Scientist: What surface of the target does this binder cover?

Colleague: It covers a patch of beta strands and a short adjoining helical stretch on a bacterial MaoC-like domain-containing protein. The patch mixes hydrophobic side chains with polar and acidic ones. Every structure and outcome here is computed, and none has been confirmed by experiment.

Scientist: The target sequence is: MEFQEFVEKSQALEMTYLVTQEVYDAFQKCSNDMNPLHTNEEFANQKGFPECVMYGNILNAFVSHFVGMALPSLDVMIQTQDIQFRKPIYLGDEITIKAAPEDVSEAVKIVNFKLKFYRPAEKKPELVATGHVQIGMLHDN

The starting minibinder, of 92 residues, is: GEEEVIEDVVVEVDEVNVKNPSFILEKVDDDSYNLYLVYTNSDGNEKTKKGSIIDERQYEVIEELGESGELKIMVFPQGGKVLVVFQLRYIR

Folding the sequences together gives this model.
């Protein structure tokens, strides 16, 4: 896919992910992060959270699927990524990633996407994180 | 018809990151200019890197966009280097 077409098809992308028990278990297994904030409900309650706080980096696992599978082309690689966690996330949260190009250069075949992470809330979707992912297009030799 | 052209002028620096990118233009001769990238590196040091030689039309576009505040300067870190892109827009 040509770079210009990739950018045109990437103007307003959206994917929804569910923080399931299976997602939690897989991330815990791969990270080996056993911090009681994530694993002990009593500990989390004592710190003022209603339940165990989910690993914030689960959102980055969702970004991995978004870049690797949901972009208009598979011929891409993450070059840089950042995230700002604005609110804790919990088991059962439904996370929508909204993405749009913020910076685009055909000369270097790079798109920097602005990412916004939302969950449903009573009046409007609640913003739980923001970030960027800088994508370079791959090419054959 | 008239055609809008987007032209990227790329300057590569051997840095971890680039902050506050700007430019200096230096006349070379009647028809050409040196474009210099001016920036602050991750250590807080101000640096200047010589970039491309540009022609009079590119110079005029950079000056116009710079004065209007519409010159887009993009920063793309890539590990041990940074690509800084001046994006020029003009009608051909």
């Amino acid at each position: 896919m040509e770079f210009q077409e990739f950018v045109e098809k990437s103007q307003a992308l959206e994917m929804t992910y569910l923080v399931t028990q299976e997602v939690y278990d897989a991330f815990q297994k791969c990270s080996n992060d056993m911090n009681p904030l994530h694993t002990n409900e009593e500990f989390a309650n004592q710190k003022g959270f209603p339940e165990c706080v989910m690993y914030g980096n689960i959102l980055n696992a969702f970004v991995s699927h978004f870049v690797g599978m949901a972009l208009p082309s598979l011929d891409v690689m993450i070059q840089t990524q950042d995230i700002q966690f604005r609110k804790p996330i919990y088991l059962g949260d439904e996370i929508t990633i909204k993405a749009a190009p913020e910076d685009v250069s055909e000369a270097v075949k790079i798109v920097n996407f602005k990412l916004k992470f939302y969950r449903p809330a009573e009046k409007k979707p609640e913003l739980v994180a923001t970030g960027h992912v800088q994508i370079g297009m791959l090419h054959d030799n | 018809g008239e055609e809008e052209v987007i032209e990227d002028v790329v300057v590569e620096v051997d840095e971890v990151n680039v902050k506050n990118p700007s430019f200096i233009l230096e006349k070379v001769d009647d028809d050409s200019y040196n474009l210099y990238l001016v920036y602050t590196n991750s250590d807080g040091n101000e640096k200047t890197k010589k970039g491309s030689i540009i022609d009079e039309r590119q110079y005029e576009v950079i000056e116009e966009l710079g004065e209007s505040g519409e010159l887009k300067i993009m920063v793309f870190p890539q590990g041990g280097k940074v690509l800084v892109v001046f994006q020029l827009r003009y009608i051909r």

How do they meet?

Colleague: On binder strand 1, D8 hydrogen-bonds to target S105 and touches A107, while V10 meets target V108. On strand 5, K72 bonds to the target's E102 backbone and forms a salt bridge with D103, M74 lies against target D103 and V104, and F76 sits among target D103, S105, V108, I110 and Q134. The binder's P77 backbone bonds to target Q134, and its Q78 to target Q79. On strand 6, L83 touches target V108, V85 touches target S105, and Q87 bonds to the target's V104 backbone.

Scientist: What happens with D8->E on binder strand 1 and D14->E in a loop?

Colleague: The modelled interaction gets stronger, and this becomes the current lead. E8 keeps aspartate's contacts, rests against target S105, and adds hydrogen bonds to the target's E106 and A107 backbone. The extra methylene probably lets the carboxylate reach that helical stretch. Binder position 14 has no lasting contact either way, although the substitutions are not tested separately.

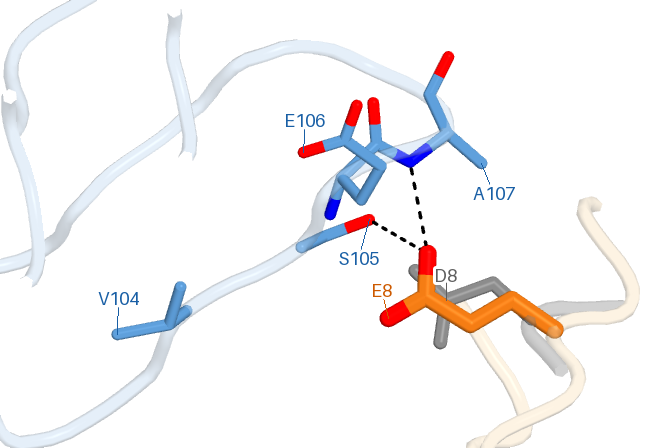
D8->E beside target V104 to A107, with the old side chain gray, the new one orange and target residues blue. Only one of the repeated predictions is pictured each time, with dashes for its possible hydrogen bonds; the discussion ignores those that don't recur across predictions.

Scientist: And I53->T on strand 4 with Q78->R on strand 5?

Colleague: That is a predicted gain, and both are carried forward. Binder position 53 stays off the target, and R78 lies against target Q79 as glutamine does. A positive charge might suit this partly acidic surface, but no new salt bridge appears and binder V85 loses a contact with target V108, so the contacts leave the gain unexplained.

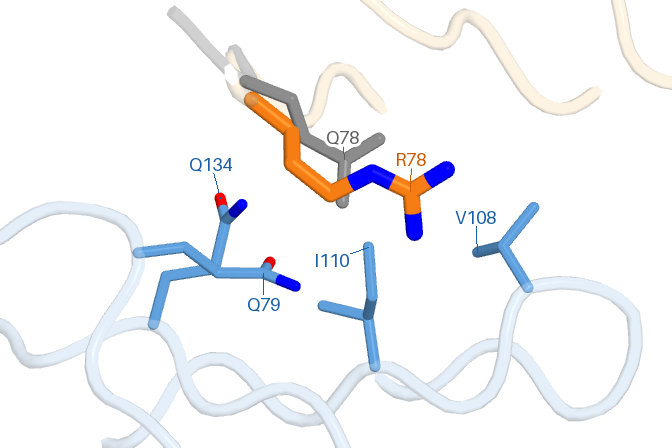
Q78->R with target Q79, V108, I110 and Q134.

Scientist: How about F76->V on strand 5 and V85->R on strand 6?

Colleague: The design comes out far behind, with no reliable placement on the target. Valine probably cannot span the surface that the ring covers around target V108 and I110, while arginine puts a long, charged chain where a compact one meets target S105. Either could be responsible.

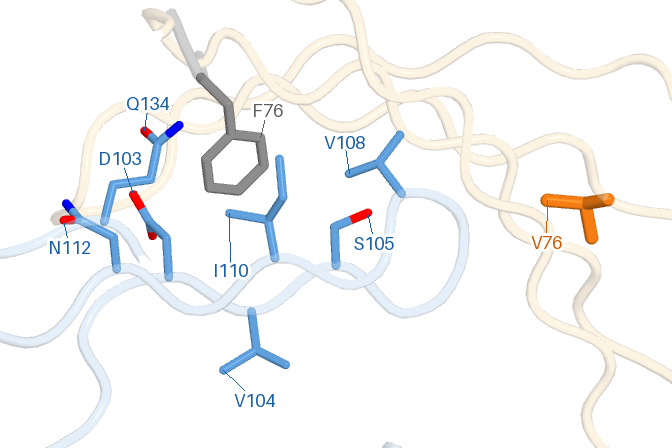
F76->V laid onto the earlier pose, with target residues including V108, I110 and Q134.

Scientist: What do E8->D, S68->K, E70->N and R78->I do together?

Colleague: This design is predicted to bind worse. D8 keeps the bond to target S105 but loses those to the E106 and A107 backbone, consistent with its shorter reach. I78 still touches target Q79, and binder positions 68 and 70 make no regular contact. Elsewhere, binder K72 gains a bond to target E102, and M74 parts from target S105.

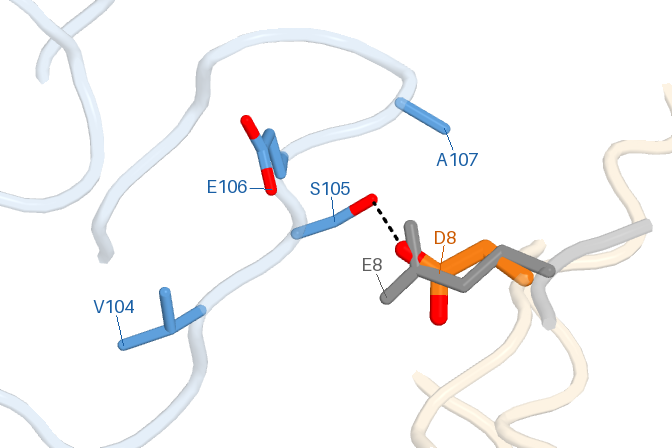
E8->D beside target V104 to A107.

Scientist: Suppose the binder takes E8->A and R78->N.

Colleague: The predicted loss is large, and the binding position becomes uncertain. Alanine has no side-chain group to replace glutamate's hydrogen bonds to target S105, E106 and A107. Asparagine also shortens the side chain facing target Q79, which may contribute.

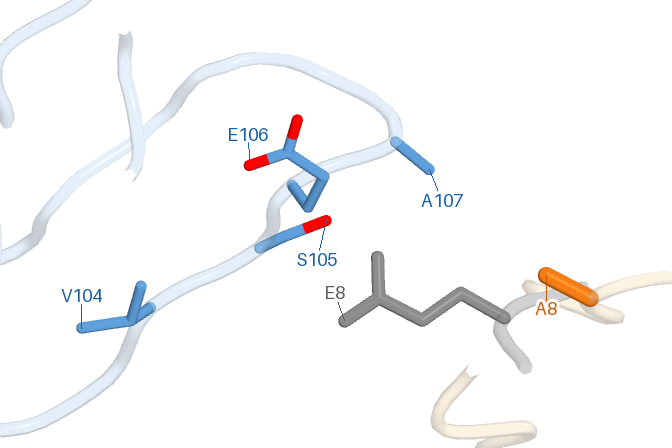
E8->A laid onto the earlier pose, beside target V104 to A107.

Scientist: What about E8->R with L83->F on strand 6?

Colleague: The modelled interaction gets much weaker, and no dependable complex emerges. Arginine cannot accept hydrogen bonds from the target's backbone as glutamate can, and phenylalanine may be too bulky where leucine meets target V108.

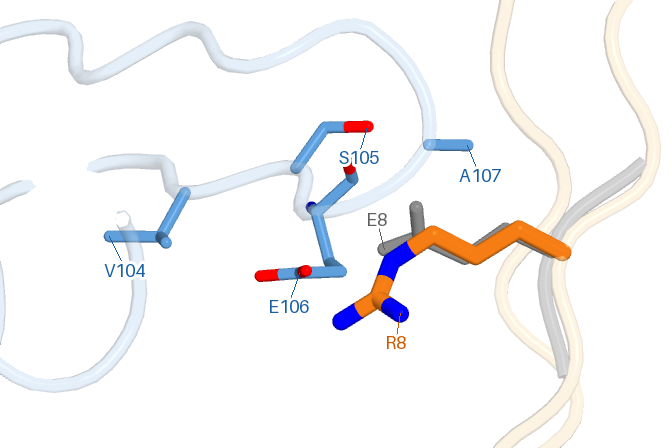
E8->R laid onto the earlier pose, near target S105, E106 and A107.

Scientist: And E56->Q, L65->Q, S68->K and E70->N?

Colleague: Together they are expected to enhance affinity, and all four enter the current lead. Binder position 56 is in the helix, 65 and 68 are in a loop, and 70 is on strand 5. None holds a target contact before or after. However, two hydrogen bonds seen in the starting design return, from binder K72 and Q87 to the backbone of target E102 and V104 respectively. The binder also becomes less negative, which might ease its approach to an acidic patch, but no single substitution can take the credit.

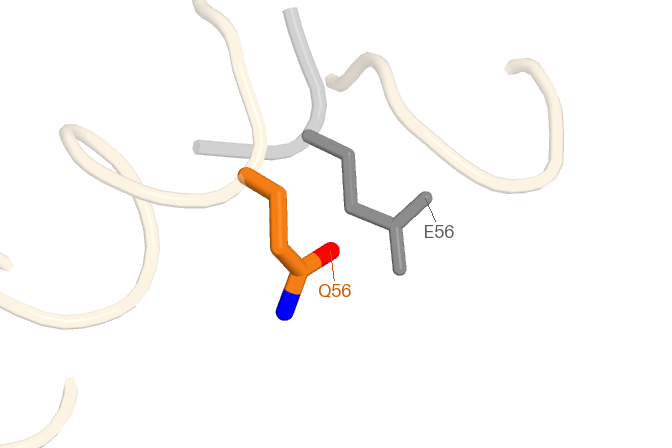
E56->Q, with no target residue close enough to be drawn.

Scientist: How does the design with E8->D, M74->L, R78->D and L83->Y fare?

Colleague: It falls far behind in the prediction and cannot be placed with confidence. The old side chains all touch the target, so several causes are plausible. D8 has less reach, branched leucine may fit target D103 to S105 less well than methionine, D78 adds negative charge, and tyrosine may crowd target V108.

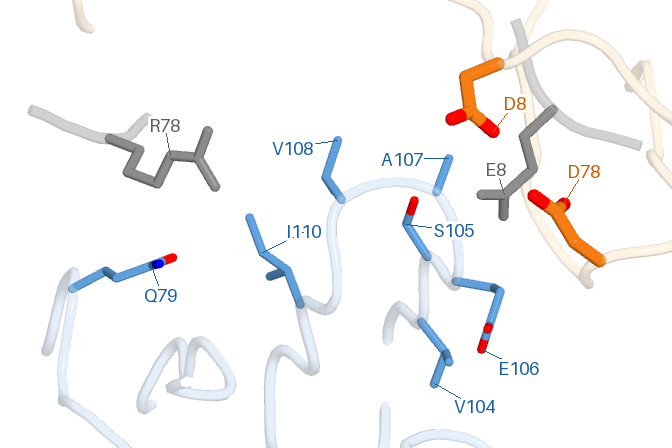
E8->D and R78->D laid onto the earlier pose, with target Q79, V104 to V108 and I110.

Scientist: What follows from M74->H and P77->Q, both on strand 5?

Colleague: A large predicted loss follows. H74 hydrogen-bonds to target D103 but gives up methionine's contacts with V104 and S105, and binder K72 loses both its salt bridge to target D103 and its bond to E102. Q77 keeps the backbone bond to target Q134, while binder R78 gains a bond to the target's V108 backbone. The new hydrogen bonds apparently do not repay what is lost, and removing proline may also loosen the strand.

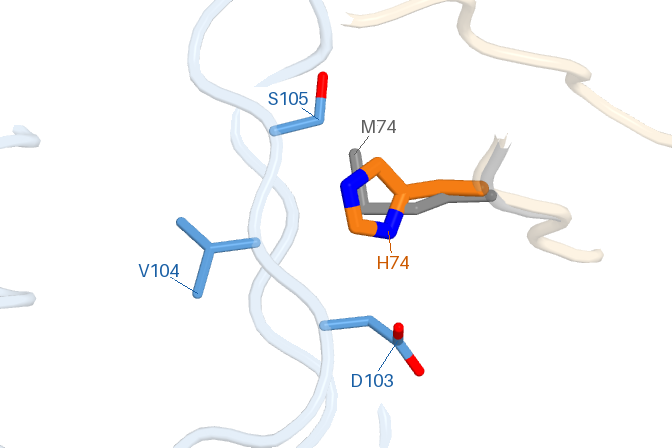
M74->H with target D103, V104 and S105.

Scientist: And M74->K with R78->V?

Colleague: That pair is expected to reduce affinity. K74 forms a salt bridge with target D103 but no longer touches V104 or S105. Binder K72 loses its links to target E102 and D103, and F76 loses touch with target V108, while V78 still meets target Q79. The new lysine seems to take over its neighbor's partner at the expense of packing.

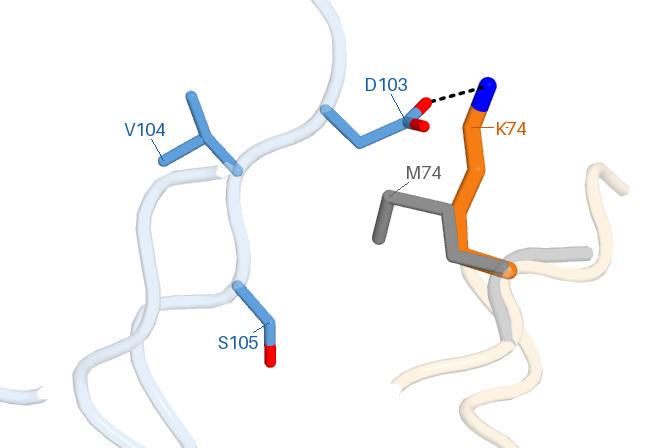
M74->K with target D103, V104 and S105.

Scientist: What if E8->R is paired with F76->L?

Colleague: It is predicted to bind far worse, with no trustworthy arrangement of the chains. The charge facing target S105 to A107 is reversed, and leucine, though hydrophobic, lacks the broad, flat face that phenylalanine offers target V108 and I110. Their separate effects are unknown.

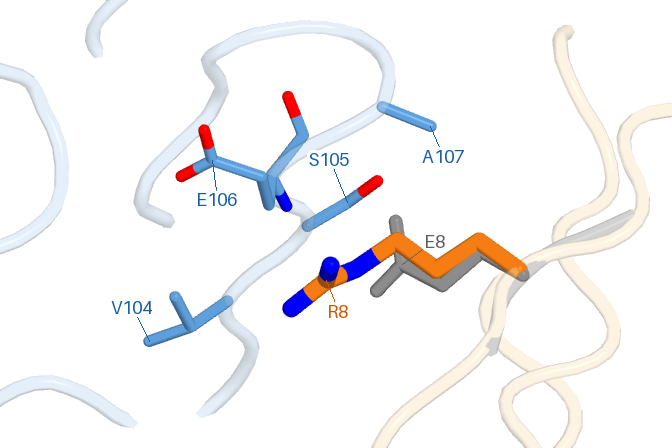
E8->R laid onto the earlier pose, beside target V104 to A107.

Scientist: Consider E8->D, L83->W, V85->H and Q87->H.

Colleague: The modelled interaction weakens sharply, leaving the binder's position unresolved. Besides shortening E8, this puts rings at the strand 6 positions facing target V108, S105 and V104. They may hold the sheet away from the target, and histidine may not reproduce glutamine's bond to the V104 backbone.

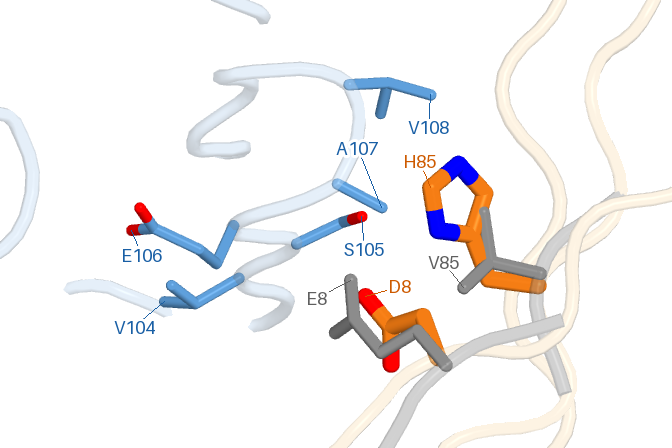
E8->D and V85->H laid onto the earlier pose, with target V104 to V108.

Scientist: What about F23->Y on strand 2 and E67->K in a loop?

Colleague: Predicted binding is essentially unchanged, so the current lead stays. Neither position engages the target before or after, though binder V85 picks up a contact with target V108. Making the binder less negative evidently does not always help.

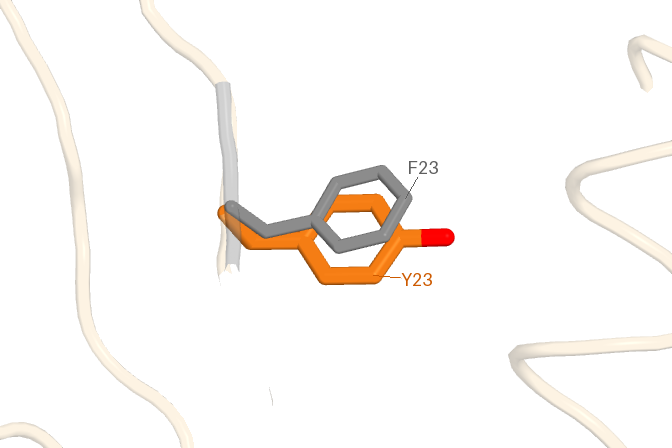
F23->Y, with no target residue near enough to be drawn.

Scientist: How do E8->I, K72->R, R78->S and Q87->M turn out?

Colleague: They come out far behind, without a credible bound structure. Isoleucine and methionine remove the polar groups that bond to the target along V104 to A107. Arginine keeps the charge that pairs with target D103 but changes its geometry, and serine offers target Q79 less surface. The missing hydrogen bonds are a plausible cause.

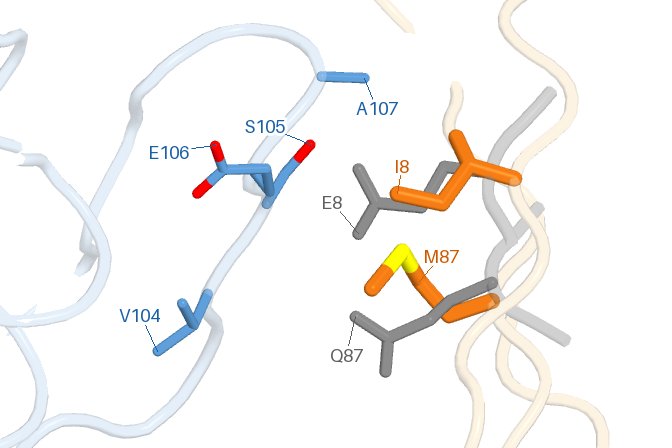
E8->I and Q87->M laid onto the earlier pose, with target V104 to A107.

Scientist: And P77->T with V85->E?

Colleague: These are expected to reduce affinity greatly, and the binding mode is unclear. P77 bonds to target Q134 through its backbone, which threonine could also do, but proline's ring may help hold that backbone in shape. Glutamate at 85 could bury a charge against target S105, not far from acidic D103.

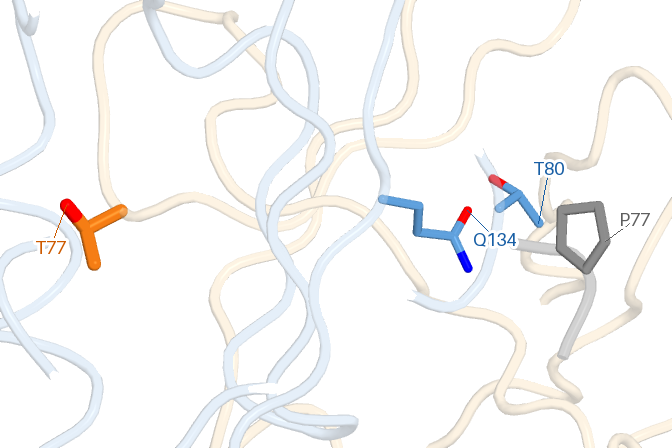
P77->T laid onto the earlier pose, with target T80 and Q134.

Scientist: What happens with the neighboring substitutions F76->A and P77->L?

Colleague: The predicted loss is large, with no well-defined complex. Alanine removes the ring lying between target D103, V108, I110 and Q134, probably leaving a gap. Leucine may also relax the backbone that bonds to target Q134.

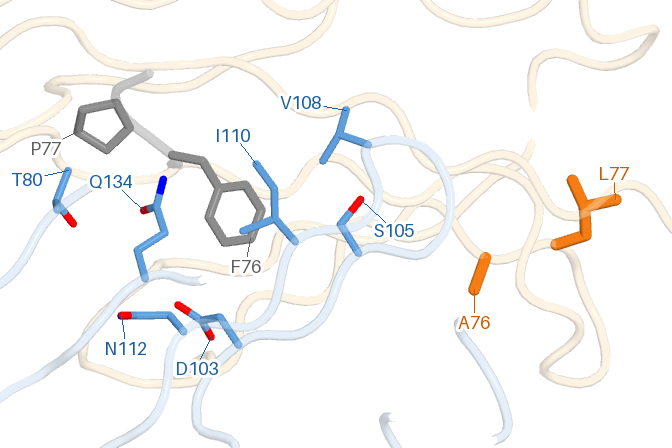
F76->A and P77->L laid onto the earlier pose, with target residues including T80, V108, I110 and Q134.

Scientist: And F76->N with V85->Y?

Colleague: This design is predicted to bind much worse, and its placement is unreliable. Small, polar asparagine seems a poor partner for target V108 and I110. The ring added at binder position 85 does not rescue the design and may crowd target S105.

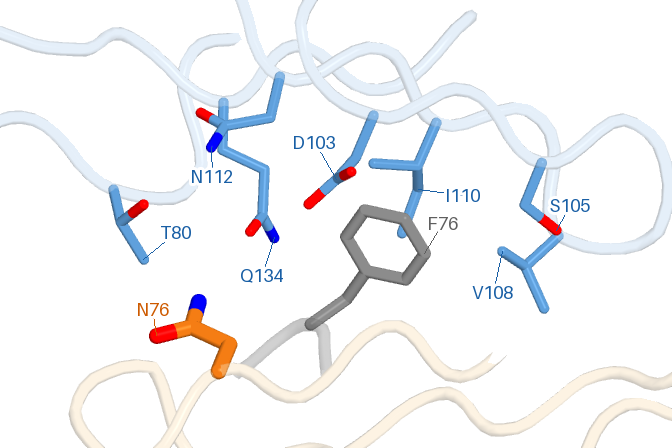
F76->N laid onto the earlier pose, with target residues including S105, V108 and I110.

Scientist: What do E8->Q and R78->V give?

Colleague: The modelled interaction gets much weaker. Yet Q8 keeps glutamate's contacts with target S105, E106 and A107, and V78 still touches target Q79. Only the bond from binder Q87 to target V104 disappears, so the contacts hardly explain the size of the loss. A neutral amide may bond less strongly than a carboxylate, but the charge at position 78 is removed too.

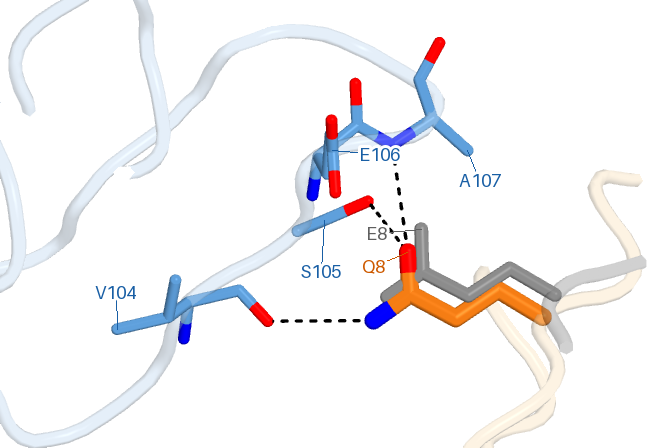
E8->Q beside target V104 to A107.

Scientist: Which design is best overall?

Colleague: It is the one carrying D8->E, D14->E, I53->T, E56->Q, L65->Q, S68->K, E70->N and Q78->R. It is predicted to bind far better than the start, and its interface is modelled with confidence.

Its sequence is: GEEEVIEEVVVEVEEVNVKNPSFILEKVDDDSYNLYLVYTNSDGNEKTKKGSTIDQRQYEVIEEQGEKGNLKIMVFPRGGKVLVVFQLRYIR

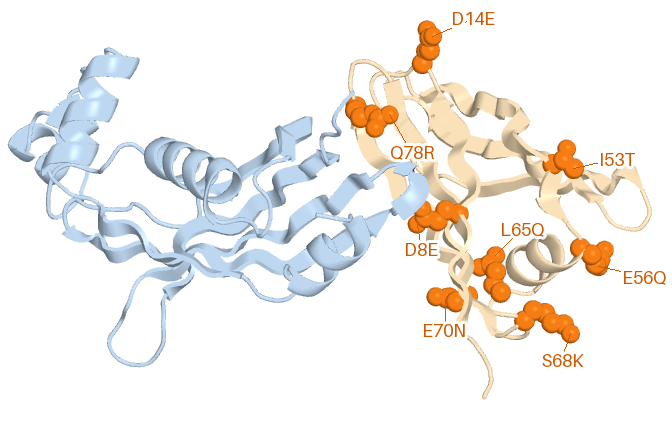
The whole final complex, with the target pale blue, the binder pale orange and side chains that differ from the start as orange spheres.

Scientist: So what does this target want from a binder?

Colleague: The predictions favor glutamate at binder position 8, with the length and charge to suit target S105 and the E106 and A107 backbone. They favor phenylalanine at 76 against target V108 and I110, flanked by flexible, nonpolar M74 and rigid P77. Aliphatic side chains at binder positions 10, 83 and 85 cover target V108 and S105. Around these, binder K72 pairs with target D103 and the E102 backbone, Q87 bonds to target V104, and R78 lies against target Q79.

Since the substitutions all come in groups, each preference is an inference. Still, the predictions argue against shortening, neutralizing or reversing the acid at 8, shrinking the ring at 76, adding bulk at 83, and putting bulk or charge at 85. They also disfavor a polar residue at 74 that gains a bond to target D103 while the existing salt bridge and packing are lost.